# A nanobody against an HxlR-type helix-turn-helix protein

Target, an HTH hxlR-type domain-containing protein from Pseudomonadota: MPCAADRLLRKLWGQWKTHVIYVLGEQQACRFGVLRRRIAGISPKVLTTRLRELEADGLVWREQENSIPPKVTYGLTKAGRAVHAVLKDIEQIDL

Starting nanobody (VHH): EVQLVESGGGVVQPGGSLRLSCVASRIDYILKYIAWYRQTPGNQRDWLATILSSGNTYYADSVKGRFTVSRDNAKNTVYLQMNSLRPEDTALYYCRDLLTGYWGQGTLVTVSS

Folding the sequences together gives this model.
């Protein structure tokens, strides 16, 4: 029977998801282009997919501004901030 | 170069209210995604509330129901209304621009009898 931690880790499964959360935790909110530039090697299609998955899981919020061209901004929800704090703690583990 | 400026801090008795303001130093910089934090000595800054450009808001559990974040787009100003203040709310309060990461210099709120 998977525990709550296992269920959470499954939501983070997938290349680049933890990178996205880390960047948003450090930058607080980012435009799509900024995220792409900060995550070396990620394609726009993959970044879009990861952001949609994170939004669907309630970890990331998304806002589109009524500008020309439209600007889309991403940031962490309350739950996303909690996950970021856990990732920061994991980062400190010396193996 | 854009700076954020908090104002409205002061000394208030328990149960009192204060309204904090957050503005940009430059008139041409539109505040869009703003969060409020507070910090007590020796501790990390604690997130309190976020307001998005749409007006959508998010609150930490510790302040939900007592604090309200709002914006007045005509004045390019974000507010934090703090009600039912307690001594535990004594802290240095910051607004932060979530797009740039810039902090204000903070405004001190002291709640004491």
């Amino acid at each position: 029977m998977p525990c709550a931690a296992d269920r959470l880790l499954r939501k983070l499964w997938g290349q680049w998801k933890t990178h996205v959360i880390y960047v948003l935790g450090e930058q607080q909110a980012c435009r799509f282009g900024v995220l792409r530039r900060r995550i070396a090697g990620i394609s726009p299609k993959v970044l879009t997919t990861r952001l949609r998955e994170l939004e669907a899981d309630g970890l990331v919020w998304r806002e589109q501004e009524n500008s020309i061209p439209p600007k889309v901004t991403y940031g962490l929800t309350k739950a996303g901030r909690a996950v970021h704090a856990v990732l920061k703690d994991i980062e400190q583990i010396d193996l | 170069e854009v700076q954020l400026v908090e104002s409205g801090g002061g000394v208030v008795q328990p149960g009192g209210s204060l309204r904090l303001s957050c503005v940009a130093s430059r008139i041409d910089y539109i505040l869009k995604y703003i969060a409020w934090y507070r910090q007590t000595p020796g501790n990390q800054r604690d997130w309190l509330a976020t307001i998005l450009s749409s007006g959508n808001t998010y609150y930490a559990d510790s302040v939900k129901g007592r604090f309200t974040v709002s914006r007045d787009n005509a004045k390019n100003t974000v507010y934090l209304q703090m009600n039912s203040l307690r001594p535990e709310d004594t802290a240095l309060y910051y607004c932060r621009d979530l797009l740039t990461g810039y902090w204000g210099q903070g405004t001190l709120v002291t709640v004491s009898s």

The site centred on the target's strand residues W61, E63, E65, K71 and T73. On one side lay its loop from Q28 to R31, and nearby were T77 and the helical residues K78 and R81. Residues are numbered sequentially along each chain, without an antibody numbering scheme. All structures and binding outcomes here were predicted by computer, and none was measured.

## CDR1 and CDR3 at the strands and loop

Step 1 combined I34V in CDR1 with L99D in CDR3 and gave a large predicted loss. The binder's I34 had made no steady contact, while its L99 grazed the target's A29, R31 and T73. The variant could not be placed reliably on the target. Aspartate may have been costly to shield from water at that edge, or the smaller valine may have loosened the nanobody's core.

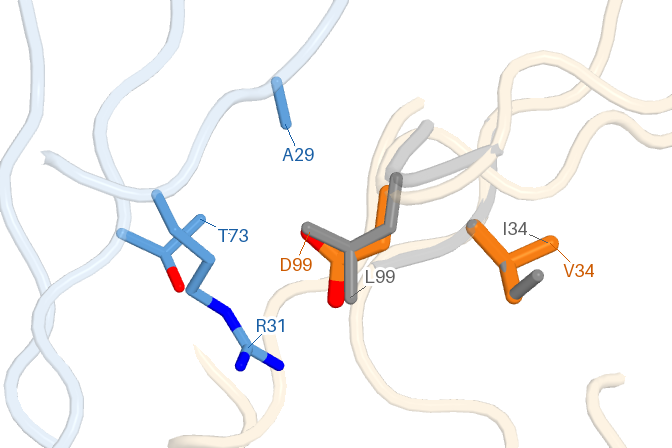
L99D and I34V, laid onto the earlier design's pose near the target's A29, R31 and T73, with old side chains gray, new ones orange and target residues blue. Only one of the repeated predictions is pictured each time, with dashes for its possible hydrogen bonds; only those that persist from model to model count as bonds in the text.

Step 2 paired K32E with L99I, and computed binding went down sharply, leaving no dependable pose. The binder's K32 had packed against the target's E65 and formed a salt bridge with it, despite lying near the positive R31 and K71. Glutamate might have suited those two but would repel E65. That was a plausible cause, though the changed branching at binder position 99 could also have contributed.

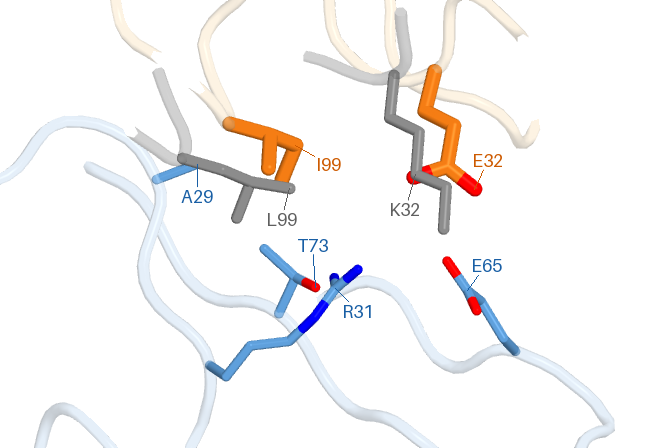
K32E and L99I beside the target's A29, R31, E65 and T73.

## CDR2 beside E63 and E65

Step 3 made S53I and N56L in CDR2, and the result was expected to be a stronger binder. The binder's S53 had hydrogen-bonded to the target's E63 through its backbone and side chain, whereas I53 packed against E65. Binder position 56 only brushed E63 before and after, and the binder's R96 gained a hydrogen bond to the target's Q28. Packing on glutamate's carbon stem may have outweighed the lost polar bonds, but neither change was tested alone. Both were carried forward in the best design so far.

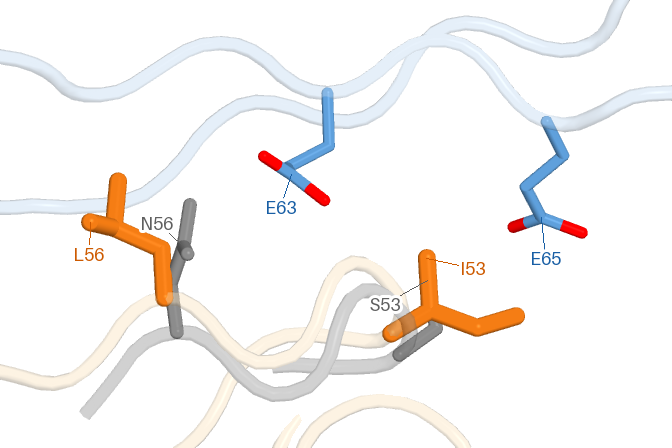
S53I and N56L with the target's E63 and E65.

## Around W61 and the Q28–A29 loop

In step 4, T50P in CDR2 and L99Y in CDR3 made the modelled interface deteriorate severely. The binder's T50 had only skimmed the target's R81, and its L99 had packed on A29. No credible pose remained. Proline removes a backbone hydrogen-bond donor and could have distorted the strand leading into CDR2, while tyrosine may have been too bulky beside A29.

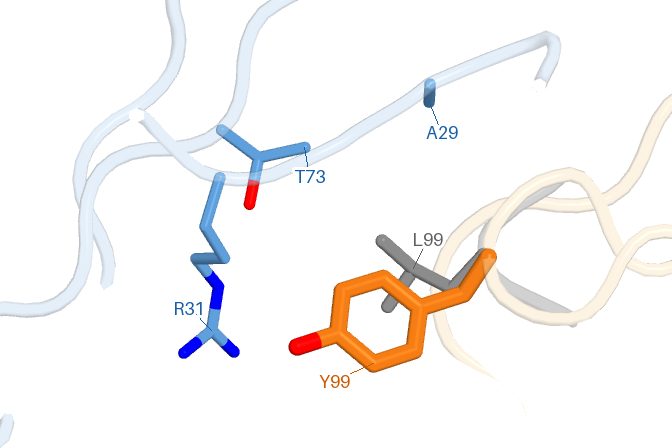
L99Y near the target's A29, R31 and T73.

Step 5 introduced L52F and L98F, with a steep predicted loss. The binder's L52 had rested on the target's W61 and E63. Its L98 had packed on Q28 and made a backbone-to-backbone hydrogen bond with A29. The variant's position on the target was uncertain. Phenylalanine kept the hydrophobic character, so the size or shape of one or both rings was the likelier problem.

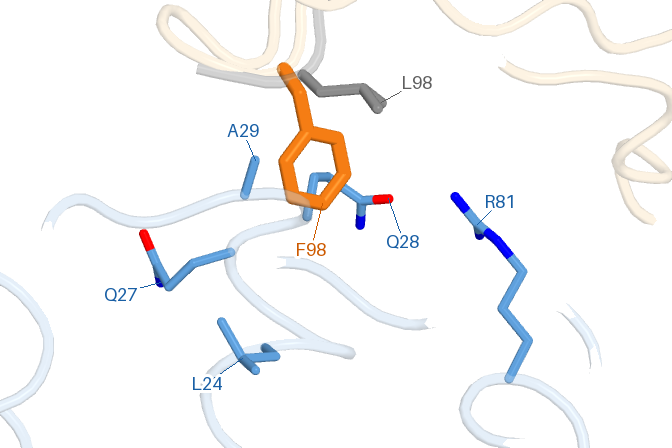
L98F, laid onto the earlier design's pose, with the target's L24, Q27, Q28, A29 and R81.

Step 6, Y33P with R96Y, was expected to be a much weaker binder. The binder's Y33 had lain across the target's W61, E63 and T73 and hydrogen-bonded to E65, while its R96 packed against and hydrogen-bonded to Q28. Proline could supply neither the ring's broad surface nor its hydroxyl. With no reliable pose and both residues replaced, the loss could not be apportioned.

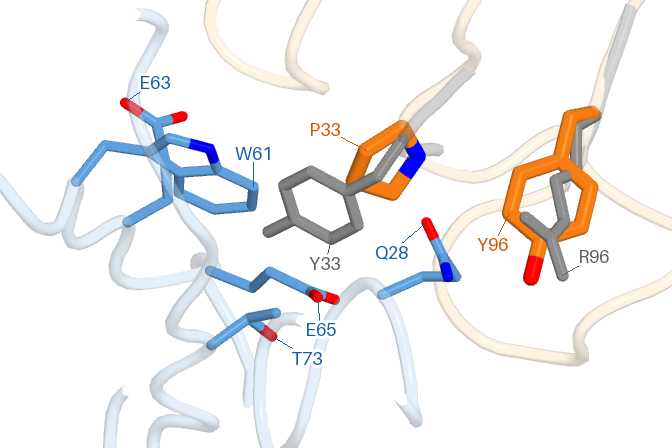
Y33P and R96Y, laid onto the earlier design's pose, with the target's Q28, W61, E63, E65 and T73.

Step 7 changed neighbouring CDR1 residues, K32Y and Y33G, and computed binding fell far below that of the best design so far. The binder gave up both the charge that paired with the target's E65 and the ring that covered W61, E63 and T73. No convincing pose emerged, suggesting that a tyrosine one position earlier could not make up for them.

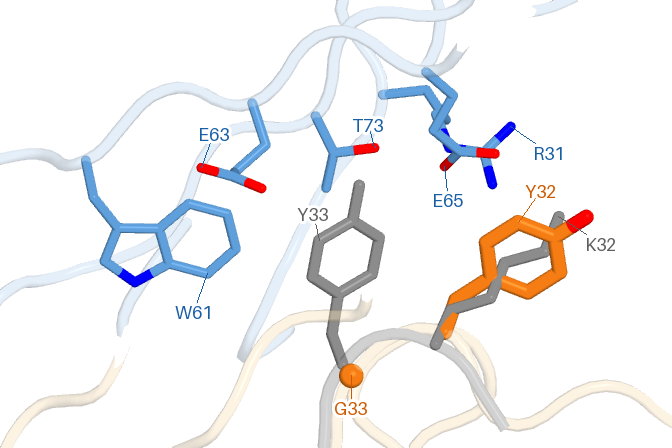
K32Y and Y33G, laid onto the earlier design's pose, with the target's R31, W61, E63, E65 and T73.

## The edge at T77 and K78

With Y58E in CDR2 and T100E in CDR3, step 8 improved the modelled interface. The binder's Y58 had packed on the target's W61 and T77. E58 instead packed on T77 and K78 and hydrogen-bonded to the K78 backbone. The binder's Y59 also gained a backbone hydrogen bond to K78, and its K32 picked up packing on E65.

An acid plausibly suited this positive patch. Binder position 100 made no steady contact in either form, so E58 was the likelier contributor, though it was not isolated. Both changes were kept.

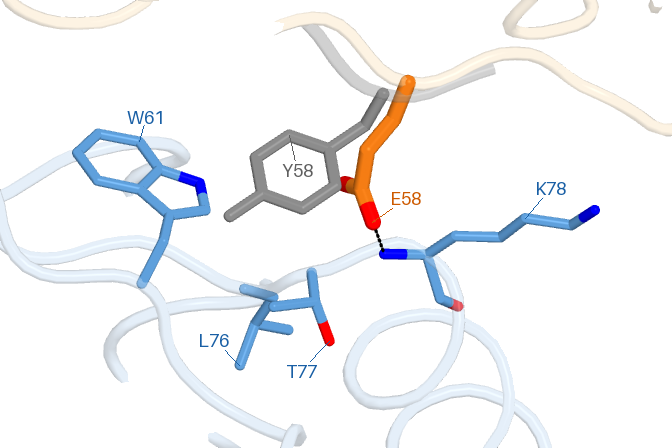
Y58E with the target's W61, L76, T77 and K78.

Step 9 tried E58P alone and produced a large predicted loss, with no trustworthy pose. Proline lacked the carboxylate with which the binder's E58 could accept a hydrogen bond from the target's K78 backbone. Since tyrosine had also supported a pose here, the severity may have reflected proline's constraint on the binder's backbone.

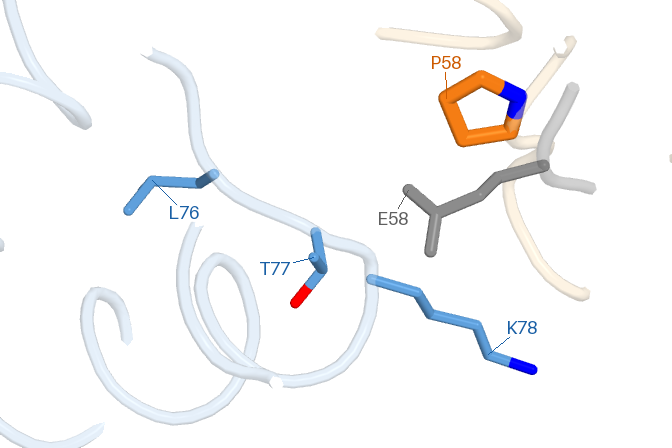
E58P beside the target's L76, T77 and K78.

## The strand face at W61 and E63

Step 10 made Y33G by itself, and computed binding dropped heavily. Removing the binder's side chain took away its packing on the target's W61, E63 and T73 and its hydrogen bond to E65, and the complex no longer settled into a clear arrangement. Glycine may also have made CDR1 more flexible. This change alone could therefore have accounted for step 7.

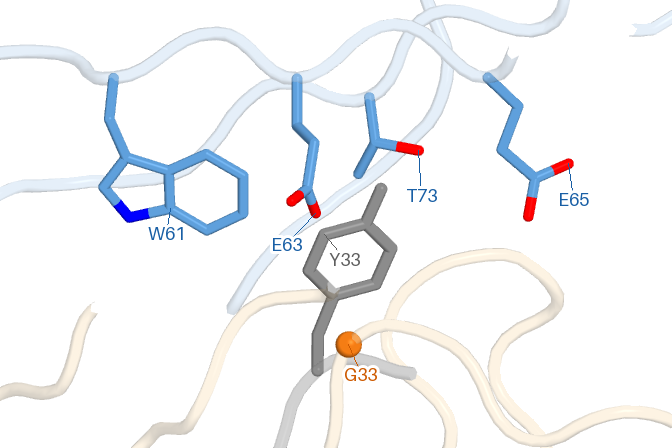
Y33G over the target's W61, E63, E65 and T73.

The change in step 11, S54R, was expected to hurt. The binder's S54 had hydrogen-bonded to the target's E63 through both backbone and side chain. Arginine kept the backbone bond and packed on E63, but formed no salt bridge. The binder's I53 lost some packing on E63, although its Y37 gained a hydrogen bond to Q28. A short hydroxyl apparently fitted here better than a long side chain of complementary charge.

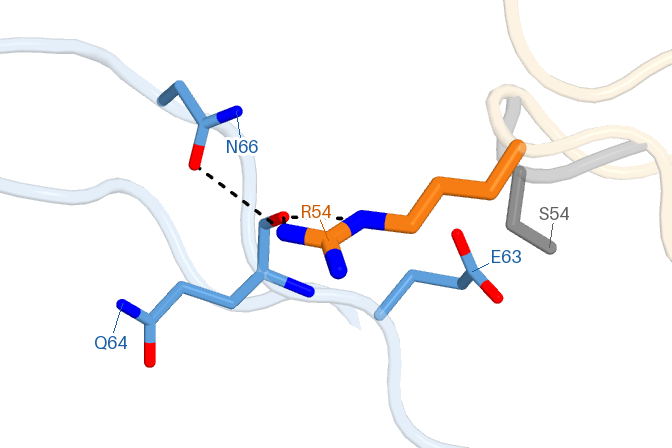
S54R with the target's E63, Q64 and N66.

Step 12 made L56R and brought a predicted gain. The binder's L56 had grazed the target's E63, and R56 made only glancing contact with W61, E63 and T77. Meanwhile the binder lost the packing of I53 on E63 and the backbone bond from Y59 to K78. These contacts did not explain the gain, though a positive charge near E63 may have helped. R56 joined the best design so far.

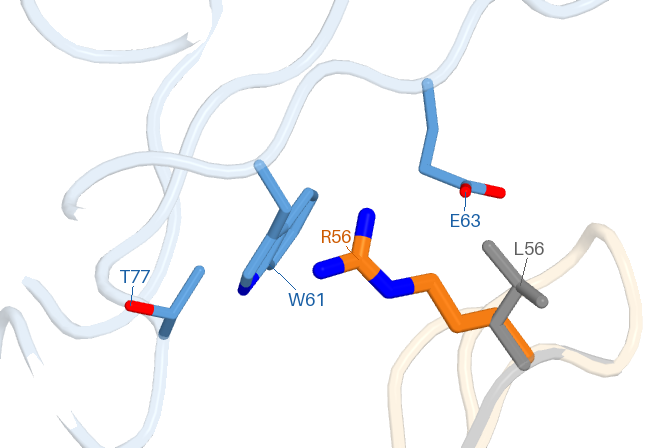
L56R near the target's W61, E63 and T77.

In step 13, Y33H and L99D together were expected to hurt greatly, and no pose could be assigned with confidence. Histidine's smaller ring may have covered the target's W61, E63 and T73 poorly or fallen short of E65. Aspartate replaced the binder leucine that packed on A29. L99D had also featured in step 1, which cast suspicion on it without isolating it.

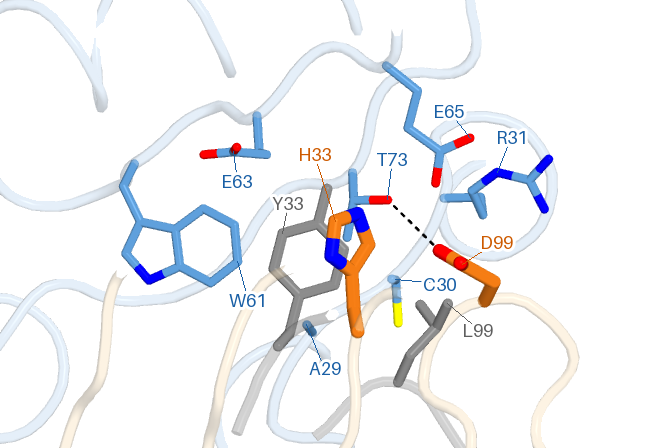
Y33H and L99D with the target's A29, C30, R31, W61, E63, E65 and T73.

Step 14, L52Y alone, gave a design expected to be a far weaker binder. The binder's leucine had fitted against the target's W61 and E63, whereas tyrosine left the pose unresolved. Taken with L52F in step 5, this suggested there was too little room for an aromatic ring.

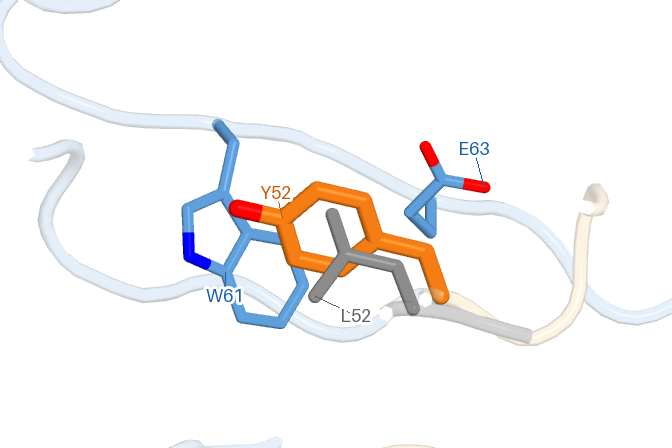
L52Y against the target's W61 and E63.

## The flanks at Q28, K78 and R81

Step 15 combined E58D with R96F, and computed binding stayed about level. The binder's E58 had by then formed a salt bridge with the target's R81. The shorter D58 lacked that bridge and the packing on T77, but still packed on K78 and bonded to its backbone. The binder's F96 packed on Q28, as arginine had.

Elsewhere, the binder's Y37 gained a hydrogen bond to the target's R81, its L99 shifted from A29 to C30, and its K32 was no longer close to K71. The changes may have been individually neutral or may have offset each other. Neither was kept.

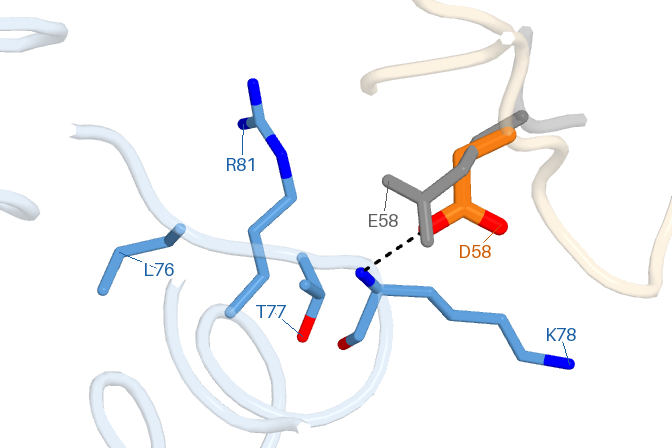
E58D with the target's L76, T77, K78 and R81.

Step 16 made T50H and Y59L, and computed binding went up. The binder's T50 had skimmed the target's R81, while H50 lightly touched W61 and L76. Binder position 59 only brushed K78 in either form. The clearer differences lay elsewhere: the binder's R56 formed a salt bridge with E63, its E58 lost the bridge to R81, and its K64 came near the like-charged K78. A small repositioning of CDR2 may have favored the R56 pairing, but neither change could be credited alone. Both were retained.

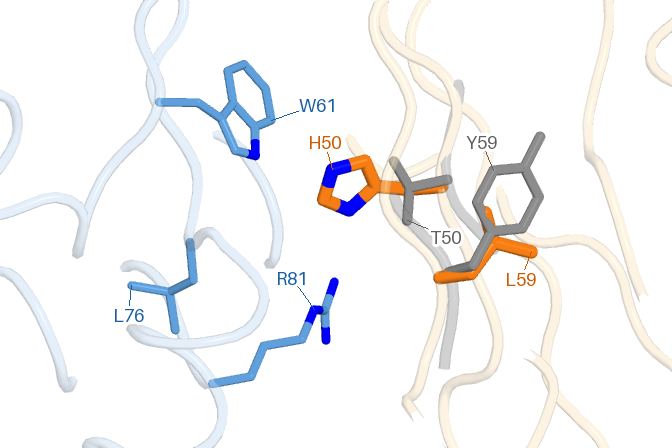
T50H and Y59L with the target's W61, L76 and R81.

## The whole interface

The design from step 16 was the best overall, carrying T50H, S53I, N56R (by way of leucine), Y58E, Y59L and T100E. It had a confidently modelled interface and was expected to be a much stronger binder than the starting nanobody.

Final sequence: EVQLVESGGGVVQPGGSLRLSCVASRIDYILKYIAWYRQTPGNQRDWLAHILISGRTELADSVKGRFTVSRDNAKNTVYLQMNSLRPEDTALYYCRDLLEGYWGQGTLVTVSS

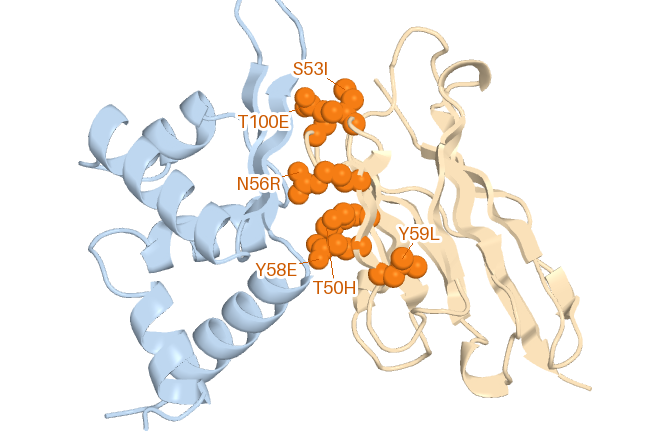
The final complex, with the target pale blue, the binder pale orange and side chains that differ from the start shown as orange spheres.

On the target's strands, the predictions favored tyrosine at binder position 33, covering W61, E63 and T73 and bonding to E65, with a compact leucine at 52. Around the target's E63 and E65, they favored designs with lysine at 32, isoleucine at 53, a small hydrogen-bonding serine at 54 and arginine at 56. Arginine's value depended on placement, since it was expected to help at 56 and hurt at 54.

At the target's T77 and K78, the favored designs had an acid at binder position 58, alongside the untested framework contacts of W47 and D61. At the target's Q28 and A29, they kept the binder's L98 and L99, while position 96 accommodated phenylalanine in one paired change.

The clearest things to avoid were glycine at binder position 33, an aromatic ring at 52 and proline at 58. Replacing K32, L98 or L99, or putting proline at 33 or 50, also accompanied large predicted losses, but only in combinations, so those warnings were less certain.